# Nanobody mutations at the surface of a UPF0033 domain

The starting design is a 116-residue nanobody that sits with all three CDR loops against its target, a UPF0033 domain-containing protein from Oceanospirillaceae. All structures and outcomes here are computed predictions, untested by experiment. Numbering is sequential along each chain and follows no antibody scheme.

Target: MTSSLCHHPSPGLYSSPKTHKASVVSVQQEDKILDMTGVACPMPLLKTKLTLKGLDAGQILKVIATDSGSWRDIPKFVGNSSHRLVEQREDAGEYLFWIERGEG

Starting nanobody: QVQLVESGGGLVRTGGSLRLSCAASGSGASISLAKWYRQAPGLQREWIATITFTGRTKYASSVEGRFTGSRENEETVYLYLNNLEPEDTAVYYCEVFIQAEGRSYWGQGTQVTVSS

Predicted complex (target, then binder):
Amino acid sequence: MTSSLCHHPSPGLYSSPKTHKASVVSVQQEDKILDMTGVACPMPLLKTKLTLKGLDAGQILKVIATDSGSWRDIPKFVGNSSHRLVEQREDAGEYLFWIERGEG
Amino acid sequence: QVQLVESGGGLVRTGGSLRLSCAASGSGASISLAKWYRQAPGLQREWIATITFTGRTKYASSVEGRFTGSRENEETVYLYLNNLEPEDTAVYYCEVFIQAEGRSYWGQGTQVTVSS
């Protein structure tokens, strides 16, 4: 089992530009949502890996996590894979990731 | 480290066409997601197109059918503007997510002016 070490990364996360109601500032279309809120490490990462294996290339998985270790672990996993992280955000204690399934 | 350059704007008559370019450079400059926005004077910035890493596209209804986004390679995306109208006059921006940096970058914008 290649598990990432769970630790408490700094909460100083990237913040998105202010969102206005007048028009959509950022539009993401995910094909599947994986809700890992309230779930401790390592499960958000493990479920992300498993769920991506079930998707077709080009499909986008949205992952929602609250475990602070996920902010670094999920992008690290994706960066070492054929998948591509297409966006990440932190919003009100939730960590959001959009991952495009690679072809490998 | 990563620098983003938009280009291709200019003055064009109604009905004309332009090709905007958004190019990333520097170490690790591989565009995961590109988004195109525009901002007319006095208005809020408006999303108009998204281009994914594999080249899937999505458009705002105001431009669908007239604008086409495409990916040239990992560092460069285009937005083709066709059948331009004076209401398309704006500064056009690209925002790109760079996976190696874990963050987005914005270009400085390129002006598109459509005359009657």

CDR1 and CDR3 meet the target strand running from Arg84 to Gln88, while CDR2 reaches the target's Gln29, Asp31 and Glu100. Each mutant alters the running best, initially this design.

## 1. Binder position 53

The first mutant has tryptophan in place of Phe53, a CDR2 residue that rests on the target's Arg84 and hydrogen-bonds through its backbone to Glu100. Owing to this mutation, the modelled complex strengthens, and the mutant becomes the running best. The contacts are unchanged, though the broader ring may cover the arginine better.

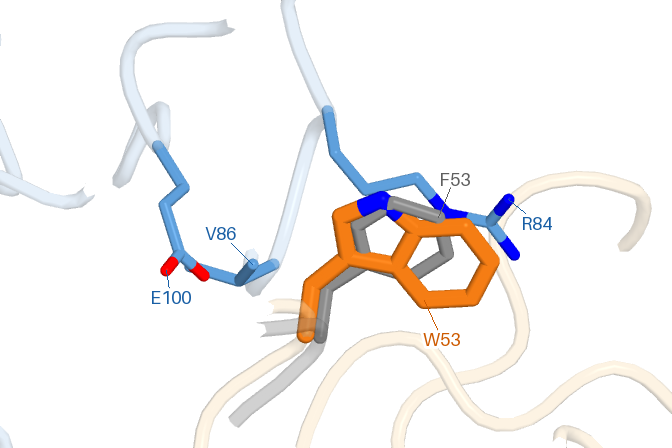
Tryptophan (orange) in place of Phe53 (gray), with the target's Arg84, Val86 and Glu100 (blue). Throughout, dashed lines are the polar contacts of just the one model drawn; some don't hold up in repeat predictions, and the text doesn't count them.

## 2. Binder positions 33 and 102

Methionine goes in place of Leu33, which lies against the target's Val86 from CDR1, and leucine in place of Gly102, which grazes Gln88 from CDR3. The predicted grip tightens, and both are carried forward. Met33 keeps the Val86 contact, while Leu102 settles against the target's Pro75 and Gln88. The added nonpolar surface plausibly helps, but neither mutation can be credited separately.

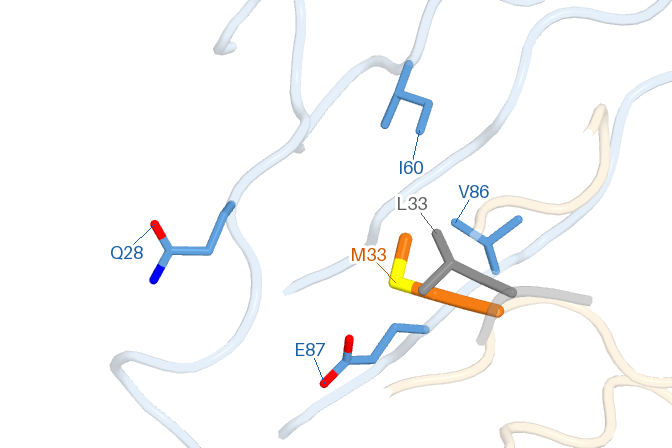
Methionine in place of Leu33, with the target's Gln28, Ile60, Val86 and Glu87.

## 3. Binder positions 57 and 102

This mutant carries lysine in place of Thr57, a CDR2 residue brushing the target's Gln29, and tyrosine in place of Leu102, which contacts Pro75 and Gln88. The pair severely compromises predicted affinity and is discarded. No reliable pose emerges, and either the new charge or the bulky ring could be responsible.

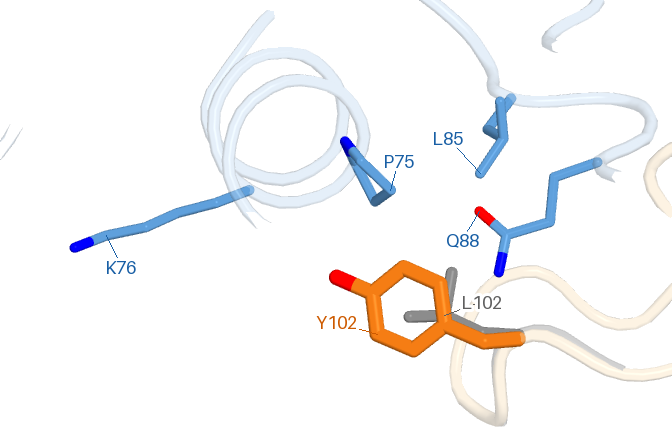
Tyrosine in place of Leu102, overlaid on the earlier pose, with the target's Pro75, Lys76, Leu85 and Gln88.

## 4. Binder position 35

Histidine is tried in place of Lys35 in CDR1. The lysine forms a salt bridge with the target's Glu87 and a hydrogen bond to Ser26, and lies near the like-charged Arg89. With this mutation the modelled complex weakens, so lysine stays.

His35 hydrogen-bonds to Glu87 and touches Gln29, but the pose shifts and the binder's Tyr37 loses the target's Ser26. A shorter, mostly neutral side chain probably cannot replace the salt bridge.

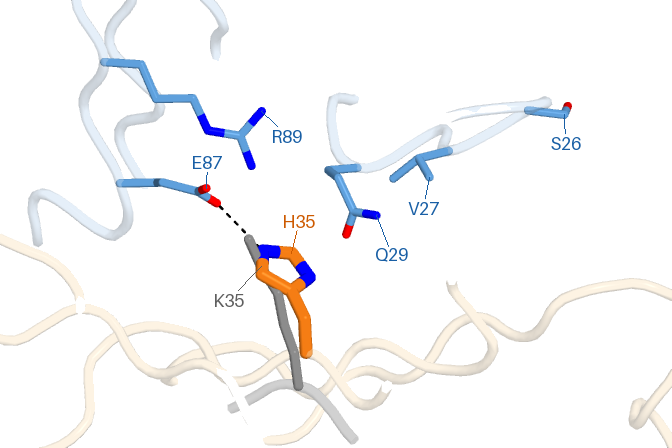
Histidine in place of Lys35, with the target's Ser26, Val27, Gln29, Glu87 and Arg89.

## 5. Binder positions 35 and 54

Isoleucine goes in place of Lys35, the partner of the target's Glu87, and lysine in place of Thr54, which lies against Glu100 from CDR2 and hydrogen-bonds to it. The computed grip loosens sharply, and neither is kept. The binder has no dependable placement. Isoleucine cannot form the salt bridge, although Lys54 may share the blame.

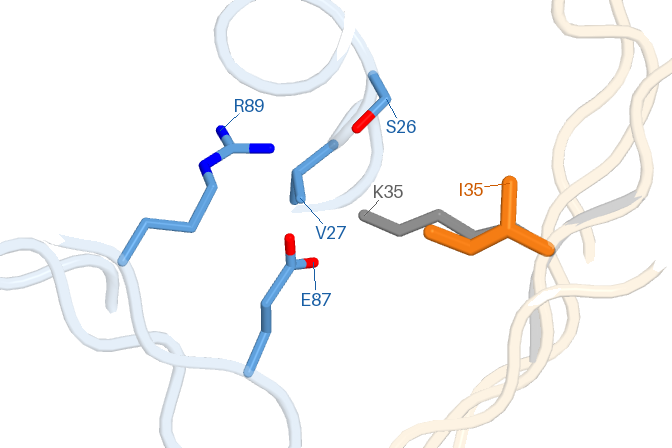
Isoleucine in place of Lys35, overlaid on the earlier pose, with the target's Ser26, Val27, Glu87 and Arg89.

## 6. Binder position 32

Here aspartate stands in place of Ser32, a CDR1 residue that touches the target's Val86 and hydrogen-bonds to Arg84 and the Leu85 backbone. The mutation badly compromises predicted affinity and is dropped. The pose becomes uncertain. Aspartate might seem suited to a nearby arginine, but it cannot donate a hydrogen bond as the serine hydroxyl can.

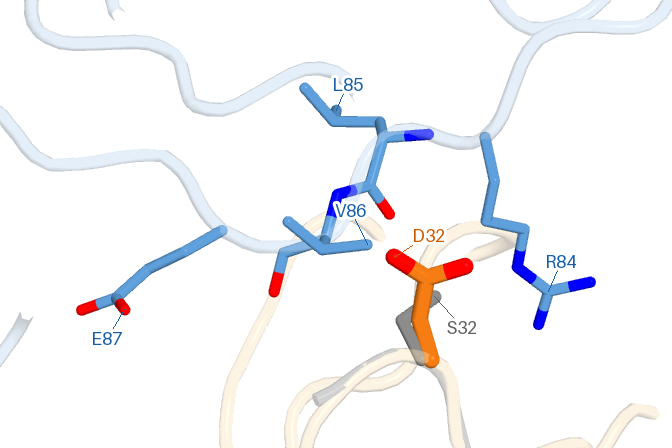
Aspartate in place of Ser32, overlaid on the earlier pose, with target residues Arg84 to Glu87.

## 7. Binder position 32

Alanine in place of Ser32 removes the hydroxyl beside the target's Arg84 and Leu85. Owing to this mutation, the predicted complex weakens greatly, and serine remains. No convincing pose is found. Since alanine adds neither bulk nor charge, the hydroxyl itself appears to matter.

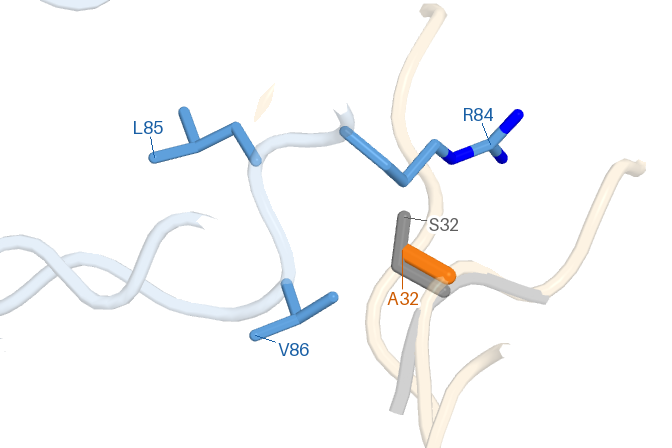
Alanine in place of Ser32, overlaid on the earlier pose, with the target's Arg84, Leu85 and Val86.

## 8. Binder position 97

Isoleucine is introduced in place of Phe97, whose ring extends from CDR3 across the target's Leu85, Val86, Glu87 and Gln88. The modelled grip loosens drastically, and the running best stands. The mutant cannot be placed with confidence, perhaps because a branched side chain covers the strand less well than a flat ring.

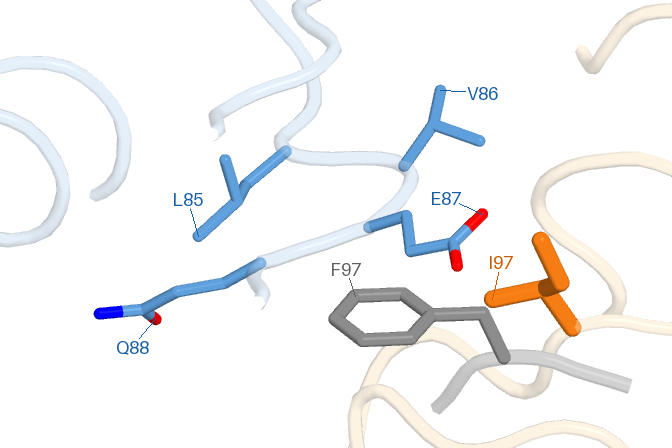
Isoleucine in place of Phe97, with target residues Leu85 to Gln88.

## 9. Binder position 32

Isoleucine in place of Ser32 puts a larger, nonpolar group where serine bonds to the target's Arg84 and Leu85 and touches Val86. The mutation deeply compromises expected affinity and is set aside. With no trustworthy pose, any extra packing seems unable to repay the missing hydroxyl.

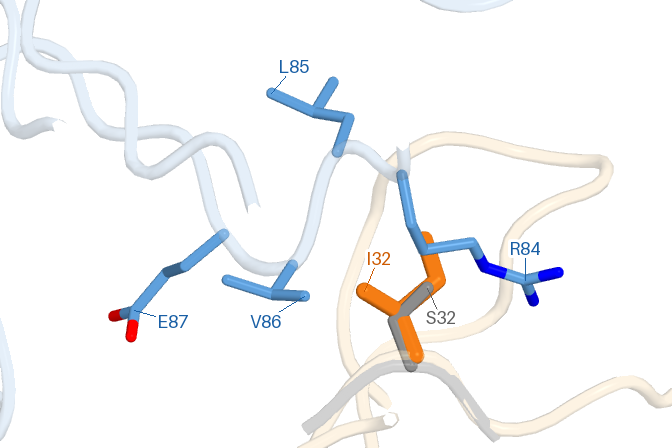
Isoleucine in place of Ser32, overlaid on the earlier pose, with target residues Arg84 to Glu87.

## 10. Binder position 97

Methionine in place of Phe97 exchanges the ring covering the target's Leu85 to Gln88 for a flexible chain. As a result, the computed complex becomes far weaker, and phenylalanine stays. The pose is again unresolved, suggesting that hydrophobicity without the ring's shape is insufficient.

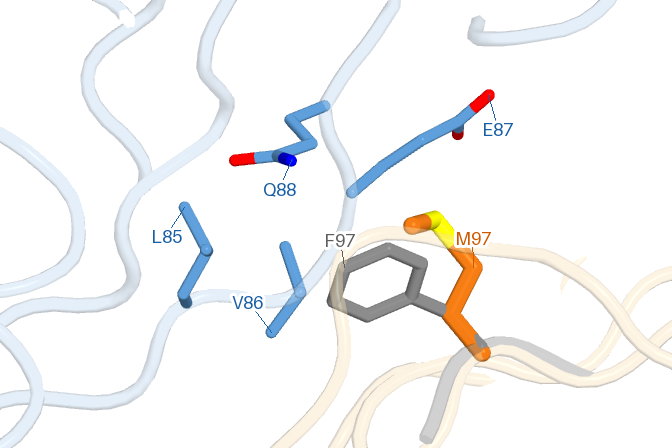
Methionine in place of Phe97, overlaid on the earlier pose, with target residues Leu85 to Gln88.

## 11. Binder positions 52 and 56

CDR2 receives arginine in place of Thr52 and asparagine in place of Arg56. Thr52 only skims the target's Gln29, Ile60 and Glu100, whereas Arg56 forms a salt bridge with Asp31 and hydrogen-bonds to the Gly58 backbone. The predicted grip loosens severely, and both are discarded. No credible pose remains, which could reflect the lost salt bridge, crowding by Arg52, or both.

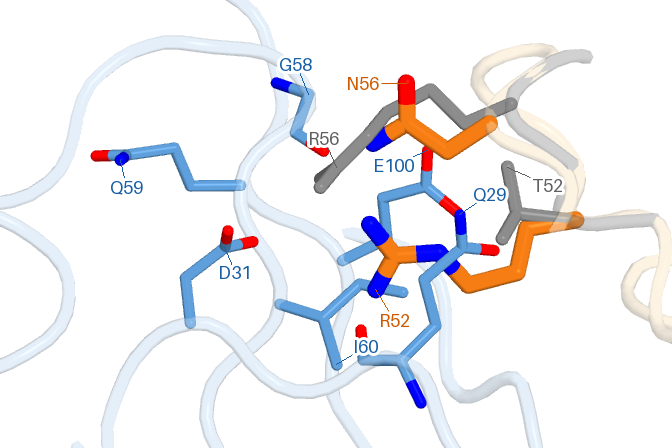
Arginine in place of Thr52 and asparagine in place of Arg56, overlaid on the earlier pose, with target residues including Gln29, Asp31, Gly58, Ile60 and Glu100.

## 12. Binder position 54

Histidine is tried in place of Thr54, which packs against and hydrogen-bonds to the target's Glu100. The mutation boosts predicted affinity and joins the running best.

His54 preserves those interactions and also reaches the target's Gly58, so its ring probably adds packing without sacrificing polar bonding. Elsewhere, the binder's Arg56 gains a hydrogen bond to the target's Gln29 backbone, Lys35 is no longer close to the target's Arg89, and Tyr37 loses the target's Ser26.

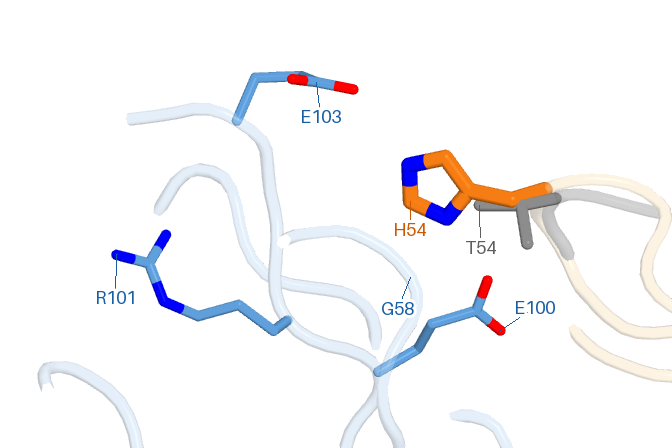
Histidine in place of Thr54, with the target's Gly58, Glu100, Arg101 and Glu103.

## 13. Binder positions 54 and 97

Asparagine goes in place of His54, which contacts the target's Gly58 and Glu100, and tyrosine in place of Phe97, which spans Leu85 to Gln88. Owing to this pair, the modelled complex weakens greatly, and neither is retained. The placement is unreliable. Asparagine may pack less well, or the tyrosine hydroxyl may lack room, but the effects cannot be separated.

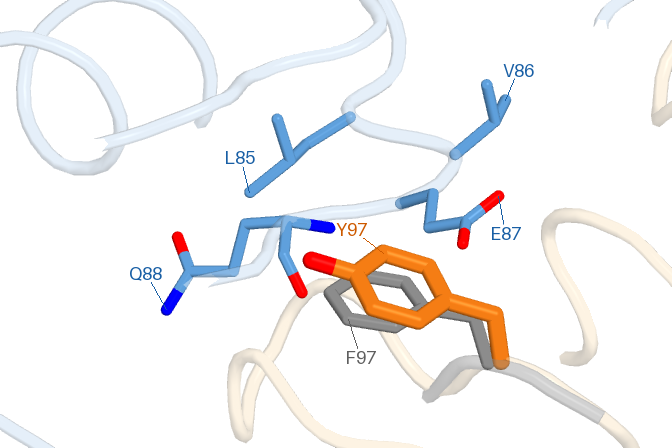
Tyrosine in place of Phe97, overlaid on the earlier pose, with target residues Leu85 to Gln88.

## 14. Binder position 30

This mutant has asparagine in place of Ser30, a CDR1 residue whose backbone and side chain hydrogen-bond to the target's Arg84. The predicted grip neither tightens nor loosens appreciably, so serine is kept. Asn30 maintains the bonds, which may explain the tolerance. It also leans on Arg84, and the binder's Trp53 now touches the target's Glu100, without evident benefit.

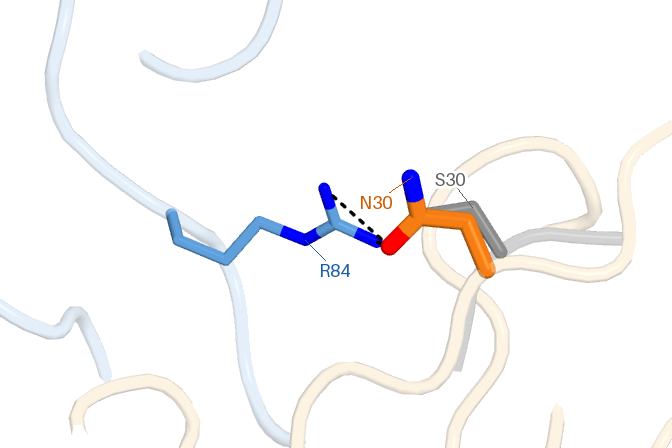
Asparagine in place of Ser30, with the target's Arg84.

## 15. Binder position 102

Valine in place of Leu102 shortens the side chain that meets the target's Pro75 and Gln88. The mutation compromises predicted affinity, so leucine remains. Val102 touches only Gln88, and the binder's Arg56 loses its bond to the target's Gln29 backbone. Leucine's reach to Pro75 therefore seems useful.

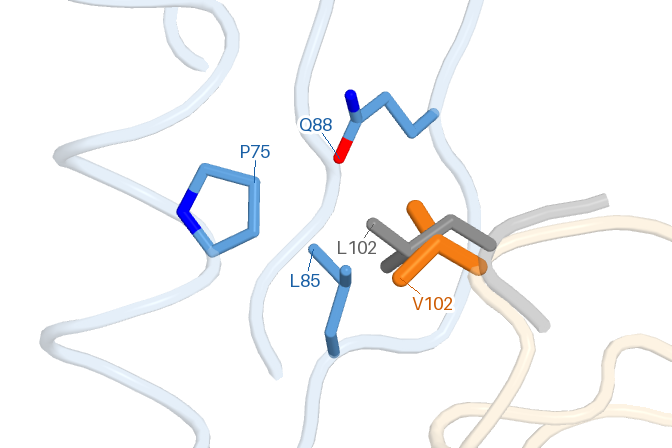
Valine in place of Leu102, with the target's Pro75, Leu85 and Gln88.

## 16. Binder position 97

Lysine in place of Phe97 brings a positive charge to where the ring lies over the target's Leu85, Val86, Glu87 and Gln88. With this mutation the computed complex weakens drastically, and the running best is unchanged. No firm pose emerges, so any attraction to Glu87 apparently cannot make up for the ring.

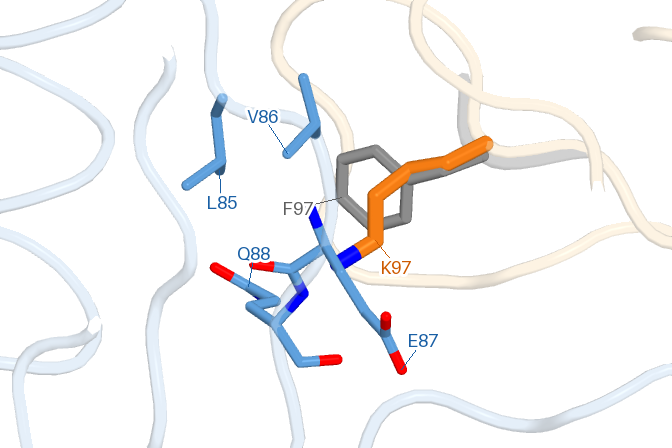
Lysine in place of Phe97, overlaid on the earlier pose, with target residues Leu85 to Gln88.

## What the target asks of a binder

The best design overall is mutant 12, which carries Met33, Trp53, His54 and Leu102. It is predicted to bind far better than the starting design, with moderate confidence in the modelled interface.

Final nanobody: QVQLVESGGGLVRTGGSLRLSCAASGSGASISMAKWYRQAPGLQREWIATITWHGRTKYASSVEGRFTGSRENEETVYLYLNNLEPEDTAVYYCEVFIQAELRSYWGQGTQVTVSS

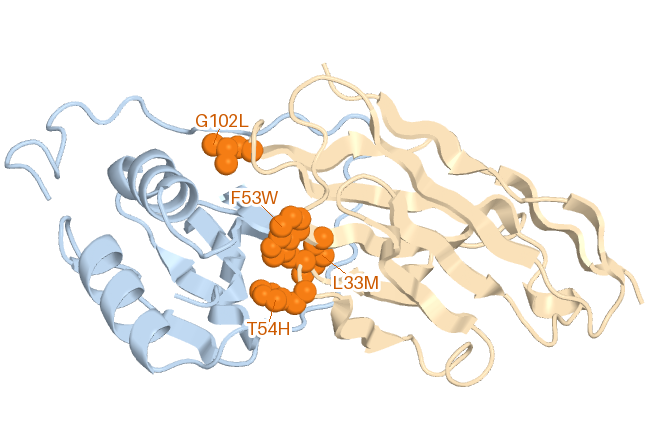
The final complex, with the target pale blue, the binder pale orange and the side chains that differ from the start as orange spheres.

The predictions favor a binder that closely follows the target strand from Arg84 to Gln88. This calls for a small hydroxyl at binder position 32, phenylalanine's flat ring at 97, and lysine at 35 to pair with the target's Glu87. Around that core, they favor tryptophan at 53 against the target's Arg84, histidine at 54 beside Gly58 and Glu100, and leucine at 102 reaching Pro75. Position 30 accepts serine or asparagine. Support for methionine at 33, and for keeping Arg56 opposite the target's Asp31, comes only from paired mutations.

The predictions argue against removing the hydroxyl at 32, exchanging the ring at 97 for an aliphatic or charged chain, giving up the salt bridge at 35, and shortening the side chain at 102.